Mutations in a minibinder designed against a blue copper domain protein

The starting design is an 82-residue minibinder that rests two helices and nearby loop residues against the loops of its target, a blue (type 1) copper domain-containing protein from a Planctomycetota bacterium. All structures and binding outcomes described here are in silico predictions, not measurements.

Target sequence, possibly one domain of the protein: MRHSLTGTAMTLIALASTPSLADEFTVELSGLNFVYNGQTNGDIDLVIAPGDSVRWVWVSGSHNVVSGNPDDPDEGEEFFSGVPVPPPAEFLHTFEDAGDFPYHCEIHGGFGMVSTVKVRCPADFNQDLNVNTQDVLAFLNAWTAGEDSADFNSDGTVNTQDVLAFLNAWTSGC

Starting binder sequence: QRERKGGYDIRMRVEREGGKIRVRLVYREEGSSEVVEETKVSDDLQELPDFLAEELRGMPRKSQKRAYKEFERKYREVMRRQ

Backbone model:
């Protein structure tokens, strides 16, 4: 099961003062469902940044993970976990580019086992796949209102450190 | 013209059986005289596809995918009739 190139961890352990290199998100395969954060299939709202990974973990039933929508001519070309298997199994994929990445199970896709990973640059605050001045306006509106979404550095408070963190990410683009 | 040499011949019947669904799977490797026949009766849409996955394991992906699509089509036909 293990694909060492996709499973190779970034060497982050010695750099205490550097930002985290990448995050990993777990999606479970159970019954007829992809499951994430209590949500299933098309209701899953999974937004990650370029460089982040998704780990699919088989809980019950025979499944696979196939990029694209069922029967797309290019299905499985972006990522493909192999022919369907029962648990235990895991599949790890790292998303390098922003975009929407639909996926499905070949067995259960026709019965609704489909979902999407949304990959967005951190400074794409309005999640429209563009990093531009609309994102600055959206961030500043949320920040001025004290909304939790404006806690850009995730330190639990909304303050000027979040503005600096956002602008730094925004000038980097993606 | 024969794009499926070395594949599998797979036949499937999906029928209502009381309150449940009967799936009868019959298959053989092309060129072989040996036929495998397996049946599953269930009202659970998880158990029926899992039965197929178990029986089809080891076949080429295209053969498995075709069988899953045939199951979906026939299952929907059975559910429409009742």
């Amino acid at each position: 099961m293990r694909h060492s190139l996709t499973g190779t961890a970034m060497t982050l352990i010695a750099l205490a003062s550097t930002p985290s290199l990448a995050d990993e998100f777990t999606v479970e395969l159970s019954g007829l469902n992809f499951v994430y954060n209590g949500q299933t299939n098309g209701d899953i709202d999974l937004v990650i940044a370029p460089g982040d990974s998704v780990r699919w973990v088989w809980v019950s039933g025979s499944h696979n993970v196939v990029s694209g929508n069922p029967d797309d001519p290019d299905e499985g070309e972006e990522f493909f976990s192999g022919v369907p298997v029962p648990p235990p199994a895991e599949f790890l994929h790292t998303f390098e580019d922003a975009g929407d990445f639909p996926y499905h199970c070949e067995i259960h896709g026709g019965f609704g086992m489909v979902s999407t990973v949304k990959v967005r640059c951190p400074a794409d605050f309005n999640q429209d796949l563009n990093v531009n001045t609309q994102d600055v306006l959206a961030f500043l509106n949320a920040w001025t209102a004290g909304e939790d979404s404006a806690d850009f550095n995730s330190d639990g408070t909304v303050n000027t450190q979040d503005v600096l963190a956002f602008l730094n990410a925004w000038t980097s683009g993606c | 013209q024969r794009e499926r040499k070395g594949g599998y011949d797979i036949r499937m019947r999906v029928e209502r059986e009381g309150g449940k669904i009967r799936v009868r799977l019959v298959y053989r490797e092309e060129g072989s005289s040996e036929v495998v026949e397996e049946t599953k009766v269930s009202d659970d849409l998880q158990e029926l596809p899992d039965f197929l996955a178990e029986e089809l394991r080891g076949m080429p992906r295209k053969s498995q995918k075709r069988a899953y699509k045939e199951f979906e089509r026939k299952y929907r036909e059975v559910m429409r009739r009742q």

The binder's first helix and the loop before it lie against the target's Gly31, Leu32, Gly61, Ser62, Ile107, His108 and Phe111. The second helix spans the target's Phe80, Val83, Pro84, Ile107, Gly110 and Phe111, and forms salt bridges with its Asp71, Glu75 and Glu106. Each design below is made from, and compared with, the running best, initially the starting design. All mutations are in the binder.

The first design combines A53Q and K65Q. Ala53, in the first helix, only grazes the target's Ser62, while Lys65, in the second, forms a salt bridge with Glu75. Computed binding goes down sharply, and no reliable pose emerges. Loss of the charge pair or crowding by the larger residue at 53 could be responsible.

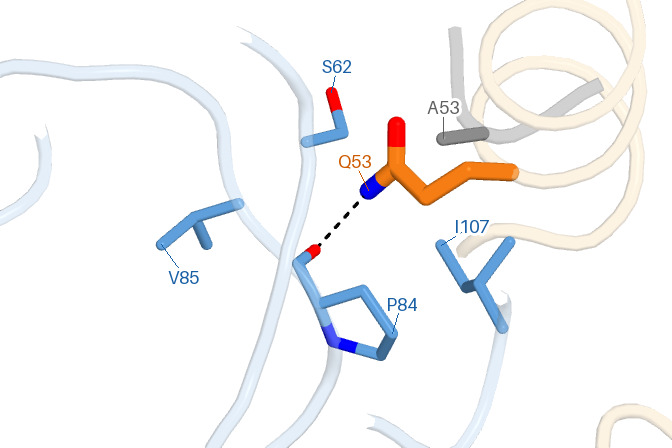
A53Q near the target's Ser62, Pro84, Val85 and Ile107, with the old side chain gray, the new one orange and target residues blue, as in all close-ups. Dashes in these pictures mark polar contacts in a single prediction; the description keeps to bonds found in a majority of the models.

R61W replaces a second-helix arginine that lies against the target's Phe80 and Val83 and pairs with Glu106. The calculation disfavors it. Tryptophan touches Val83 and Glu106 and hydrogen bonds to the latter, but the Phe80 contact is gone, as is that between the binder's Tyr68 and the target's Pro84. A neutral ring seems a poor substitute for a flexible, charged side chain.

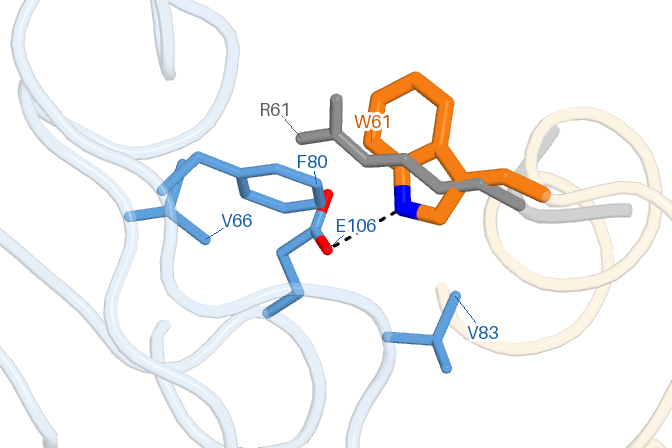
R61W with the target's Val66, Phe80, Val83 and Glu106.

E72R and R76D together reverse two charges in the second helix. Glu72 rests on the target's Gly110 and Phe111, and Arg76 hydrogen bonds to the Gly110 backbone. The pair is strongly disfavored by the calculation, and the binder's placement becomes uncertain. Aspartate cannot donate a hydrogen bond as arginine does, although either mutation could account for the result.

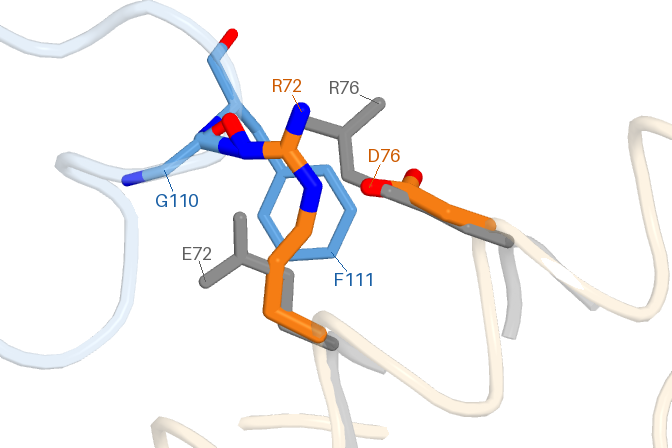
E72R and R76D beside the target's Gly110 and Phe111.

The next design carries R61M and Y68R. Arg61 contacts the target's Phe80, Val83 and Glu106, and Tyr68, two helical turns along, lies on Pro84 and Ile107. Computed binding drops steeply, with no dependable pose. The design gives up a salt bridge and puts charge on a nonpolar patch, and both may contribute.

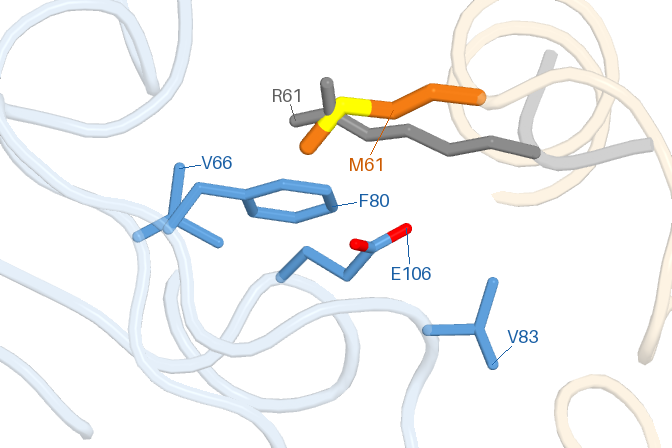
R61M among the target's Val66, Phe80, Val83 and Glu106.

Q46S shortens a first-helix residue that sits against the target's Gly31. Computed binding goes down. Serine merely brushes Leu32 and His108, and a new contact between the binder's Asp50 and the target's Ser62 does not compensate. The smaller side chain probably covers too little of this loop.

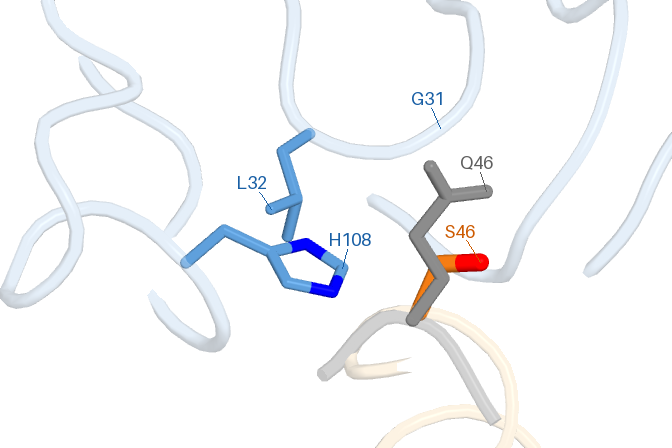
Q46S near the target's Gly31, Leu32 and His108.

D50N is paired with R61K. Asp50, in the first helix, touches the target's Gly61 and hydrogen bonds to the Ser62 backbone, while Arg61 makes the salt bridge to Glu106. The calculation strongly disfavors this design and finds no convincing pose. Both substitutions are conservative, so charge at 50 or the reach of arginine at 61 may matter.

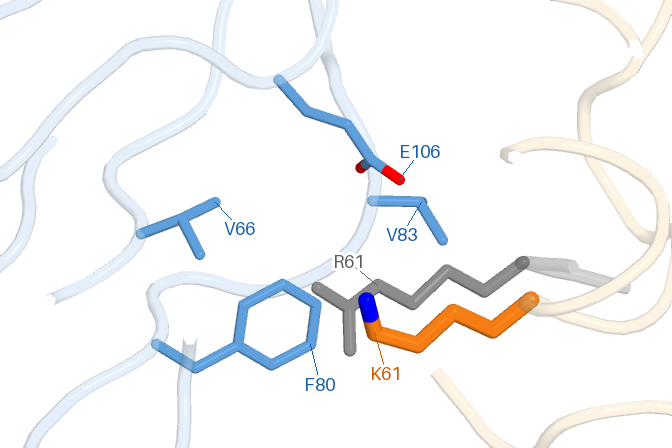
R61K with the target's Val66, Phe80, Val83 and Glu106.

R76W puts an aromatic ring in place of the arginine that hydrogen bonds to the target's Gly110 backbone. It is disfavored by the calculation. Tryptophan settles against Phe111 but loses that bond, and the binder's Asp50 no longer touches the target's Gly61. The backbone bond appears to be worth more than the aromatic contact.

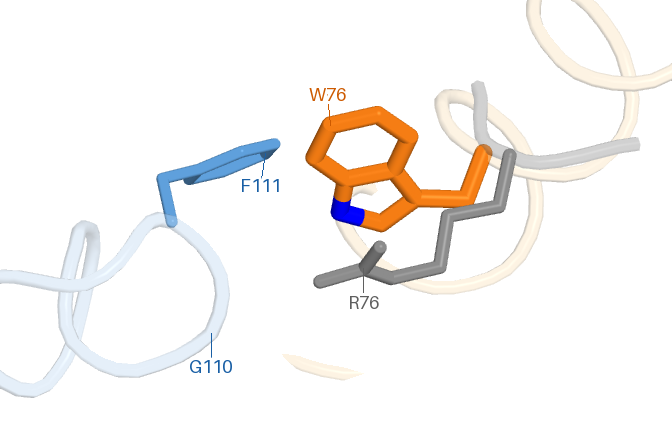
R76W beside the target's Gly110 and Phe111.

L45E and Q46R alter neighboring residues. Leu45, in the loop before the first helix, lies against the target's Leu32 and Phe111, and Gln46 meets Gly31. Computed binding falls a long way, leaving the pose unresolved. Two charges on a largely nonpolar surface are plausibly costly, though their effects cannot be separated.

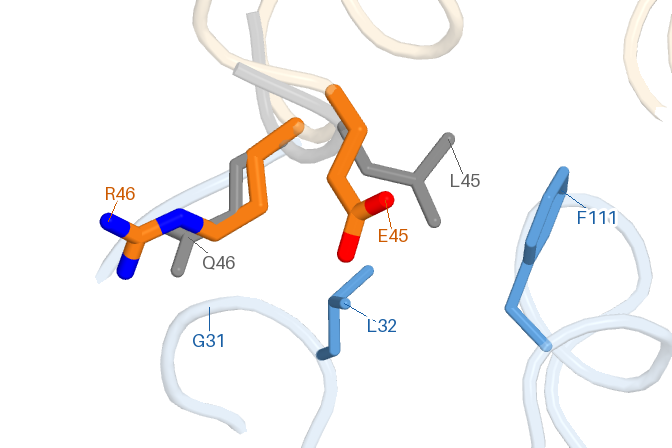
L45E and Q46R near the target's Gly31, Leu32 and Phe111.

Y68V exchanges the ring that covers the target's Pro84 and Ile107 for a small, branched side chain. The calculation disfavors it heavily and cannot place the binder reliably. Valine is hydrophobic but probably too short to span both residues, and it is also less suited to a helix.

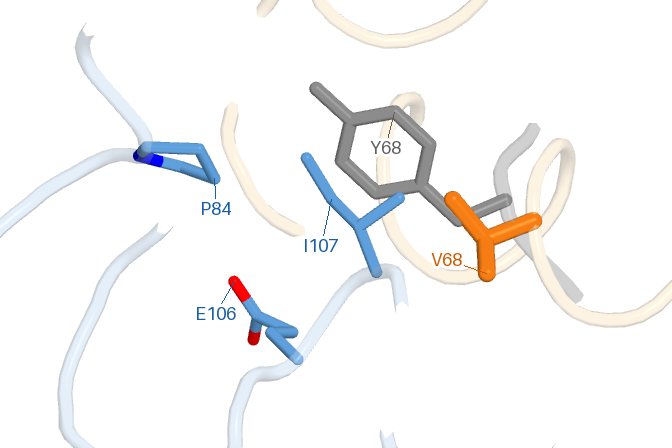
Y68V with the target's Pro84, Glu106 and Ile107.

Another design joins A53H to R61V. Ala53 is just within reach of the target's Ser62, and Arg61 engages Phe80, Val83 and Glu106. Computed binding goes down markedly, with no trustworthy pose. Valine cannot form the salt bridge and histidine may be too bulky at 53, but neither is isolated here.

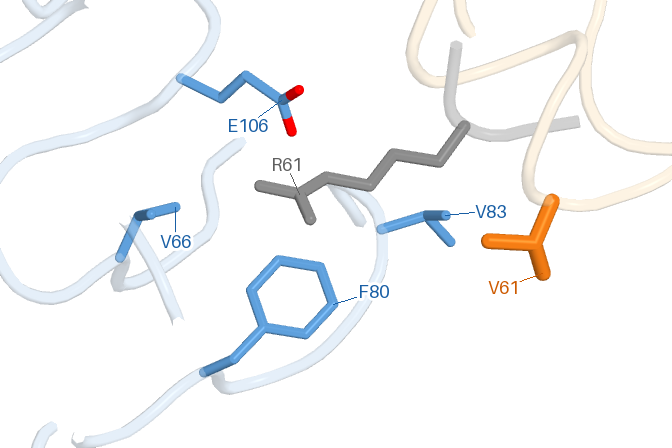
R61V among the target's Val66, Phe80, Val83 and Glu106.

R57K and K69M change a loop arginine that touches the target's Pro86 and a second-helix lysine that pairs with Asp71. The combination is strongly disfavored by the calculation, and no clear binding mode remains. Methionine retains much of lysine's shape without its charge, so the lost salt bridge is a possible cause, as is a disturbed contact at 57.

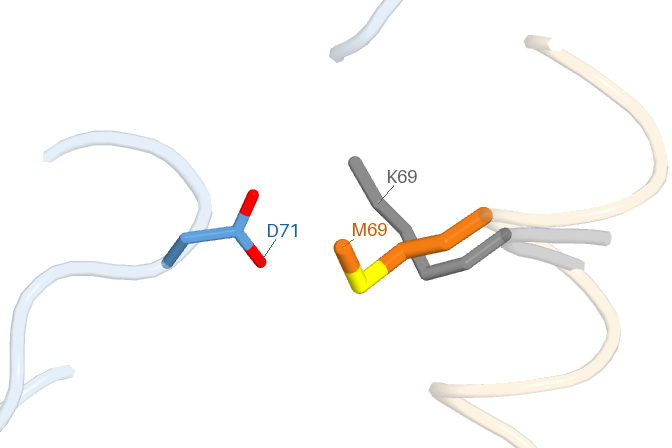
K69M opposite the target's Asp71.

L45K introduces a positive charge where leucine meets the target's Leu32 and Phe111. Computed binding goes down. Lysine makes no lasting contact with the target, presumably because its charged tip prefers water to this hydrophobic pair.

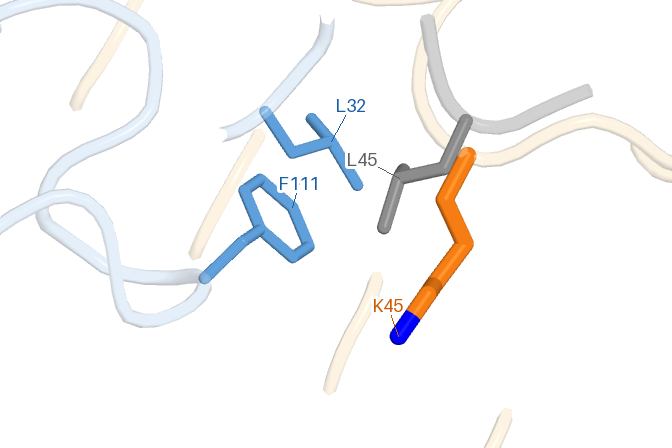
L45K near the target's Leu32 and Phe111.

Y68M places a flexible, nonpolar side chain where tyrosine lies on the target's Pro84 and Ile107. The drop in computed binding is large, and the pose is again uncertain. Together with the valine result, this suggests that hydrophobicity alone is insufficient and that the broad, flat ring matters.

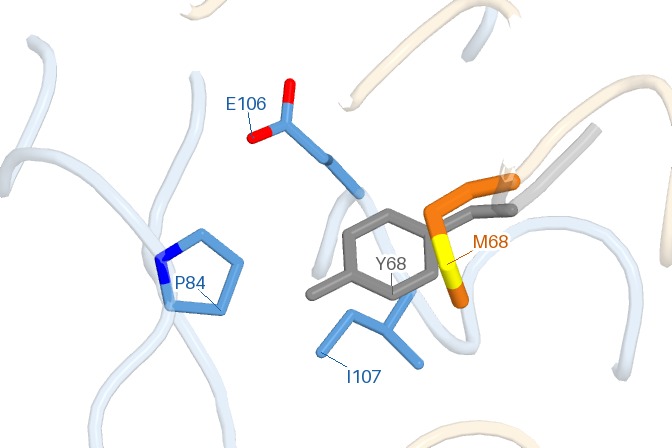
Y68M with the target's Pro84, Glu106 and Ile107.

D44S is combined with Q46L. Asp44 is a loop residue with no persistent target contact, and Gln46 touches Gly31. The design is favored by the calculation and becomes the running best, carrying both mutations forward. Ser44 also stays clear of the target, while Leu46 contacts both Gly31 and Leu32. The binder's Lys65 gains a contact with Glu106, and its Asp50 loses the one with Gly61. Better nonpolar coverage at 46 would fit the earlier serine result, but removing the charge at 44 may also help.

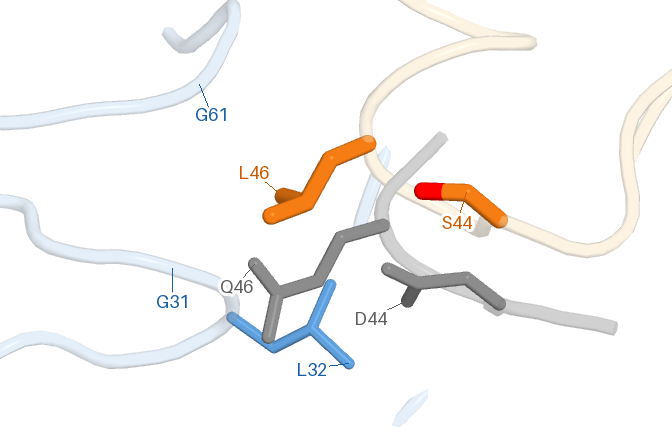
D44S and Q46L near the target's Gly31, Leu32 and Gly61.

E72L replaces a glutamate that, in this running best, rests on the target's Phe111. Computed binding goes down sharply. Leucine touches both Gly110 and Phe111, so the contacts do not explain the decline. A hydrophobic neighbor evidently does not guarantee that a hydrophobic substitution will be favored.

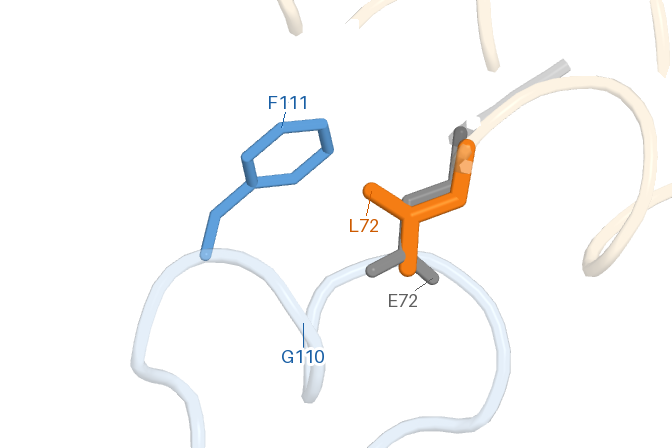
E72L beside the target's Gly110 and Phe111.

R76K swaps one basic residue for another where arginine hydrogen bonds to the target's Gly110 backbone and now also touches Phe111. The calculation favors the mutation, which joins D44S and Q46L in the new running best. Lysine keeps both interactions, leaving the gain unexplained by contacts. Its smaller charged tip may simply fit better.

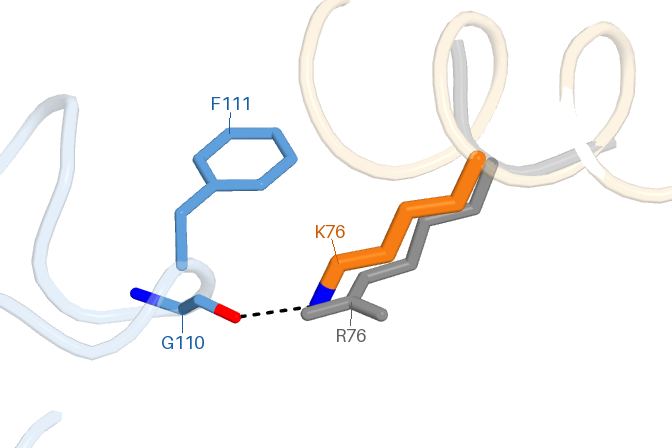
R76K with the target's Gly110 and Phe111.

L45H and R61K are introduced together. Leu45 lies on the target's Leu32 and Phe111 and now makes a backbone hydrogen bond to His108, while Arg61 retains its contacts with Phe80, Val83 and Glu106. The design is strongly disfavored by the calculation and lacks a reliable pose. Histidine is more polar than leucine, and lysine is shorter than arginine. R61K has now appeared in two disfavored pairs, which casts suspicion on it without isolating it.

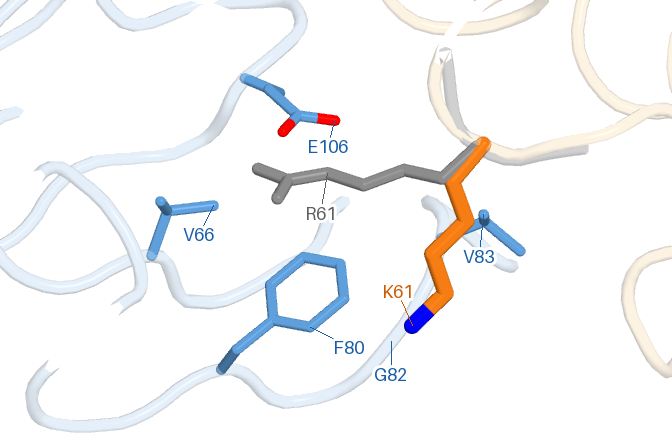
R61K, laid onto the earlier design's pose, with the target's Val66, Phe80, Gly82, Val83 and Glu106.

E72G removes the side chain that rests on the target's Phe111. Computed binding goes down. Glycine scarcely reaches Phe111, and an added salt bridge from the binder's Lys69 to the target's Glu75 does not make up the difference. Lost packing and a less stable helix may contribute, but since leucine fares worse still, glutamate probably supplies something beyond bulk.

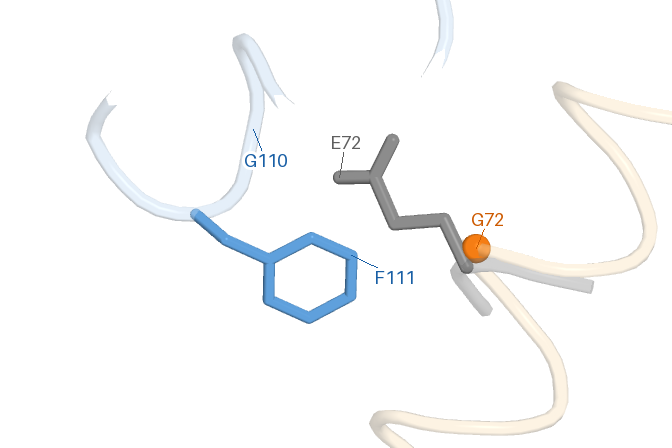
E72G near the target's Gly110 and Phe111.

The overall best design carries D44S, Q46L and R76K. Its computed binding is far above that of the starting design, and its interface is predicted with confidence.

Final binder sequence: QRERKGGYDIRMRVEREGGKIRVRLVYREEGSSEVVEETKVSDSLLELPDFLAEELRGMPRKSQKRAYKEFERKYKEVMRRQ

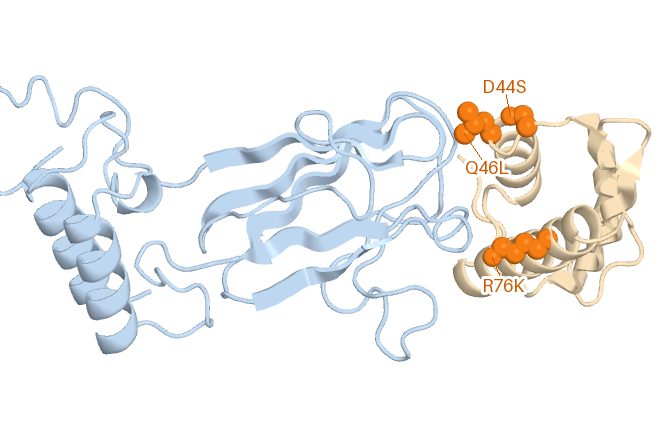
The whole final complex, with the target pale blue, the binder pale orange and the side chains that differ from the start as orange spheres.

Against this target, the predictions favor nonpolar coverage of its loops, bordered by specific polar contacts. Leucines at binder positions 45 and 46 suit the target's Gly31, Leu32 and Phe111, although Leu46 is seen only alongside Ser44. Tyrosine at 68 is preferred over Pro84 and Ile107. Arginine at 61 combines packing on Phe80 and Val83 with a salt bridge to Glu106. At 76, lysine is the best residue tried for bonding to the Gly110 backbone, and at 72 glutamate is preferred, for reasons the contacts leave unclear.

The binder's Lys65 and Lys69 complement the target's Glu75 and Asp71, and its Asp50 hydrogen bonds to Ser62. Evidence for keeping these, or a small residue at 53, comes only from paired mutations. Pro49, Gln64 and Tyr75 of the binder add packing but are never varied. The predictions argue against charge at 45, serine at 46, nonaromatic replacements at 68, leucine or glycine at 72, and tryptophan at 61 or 76.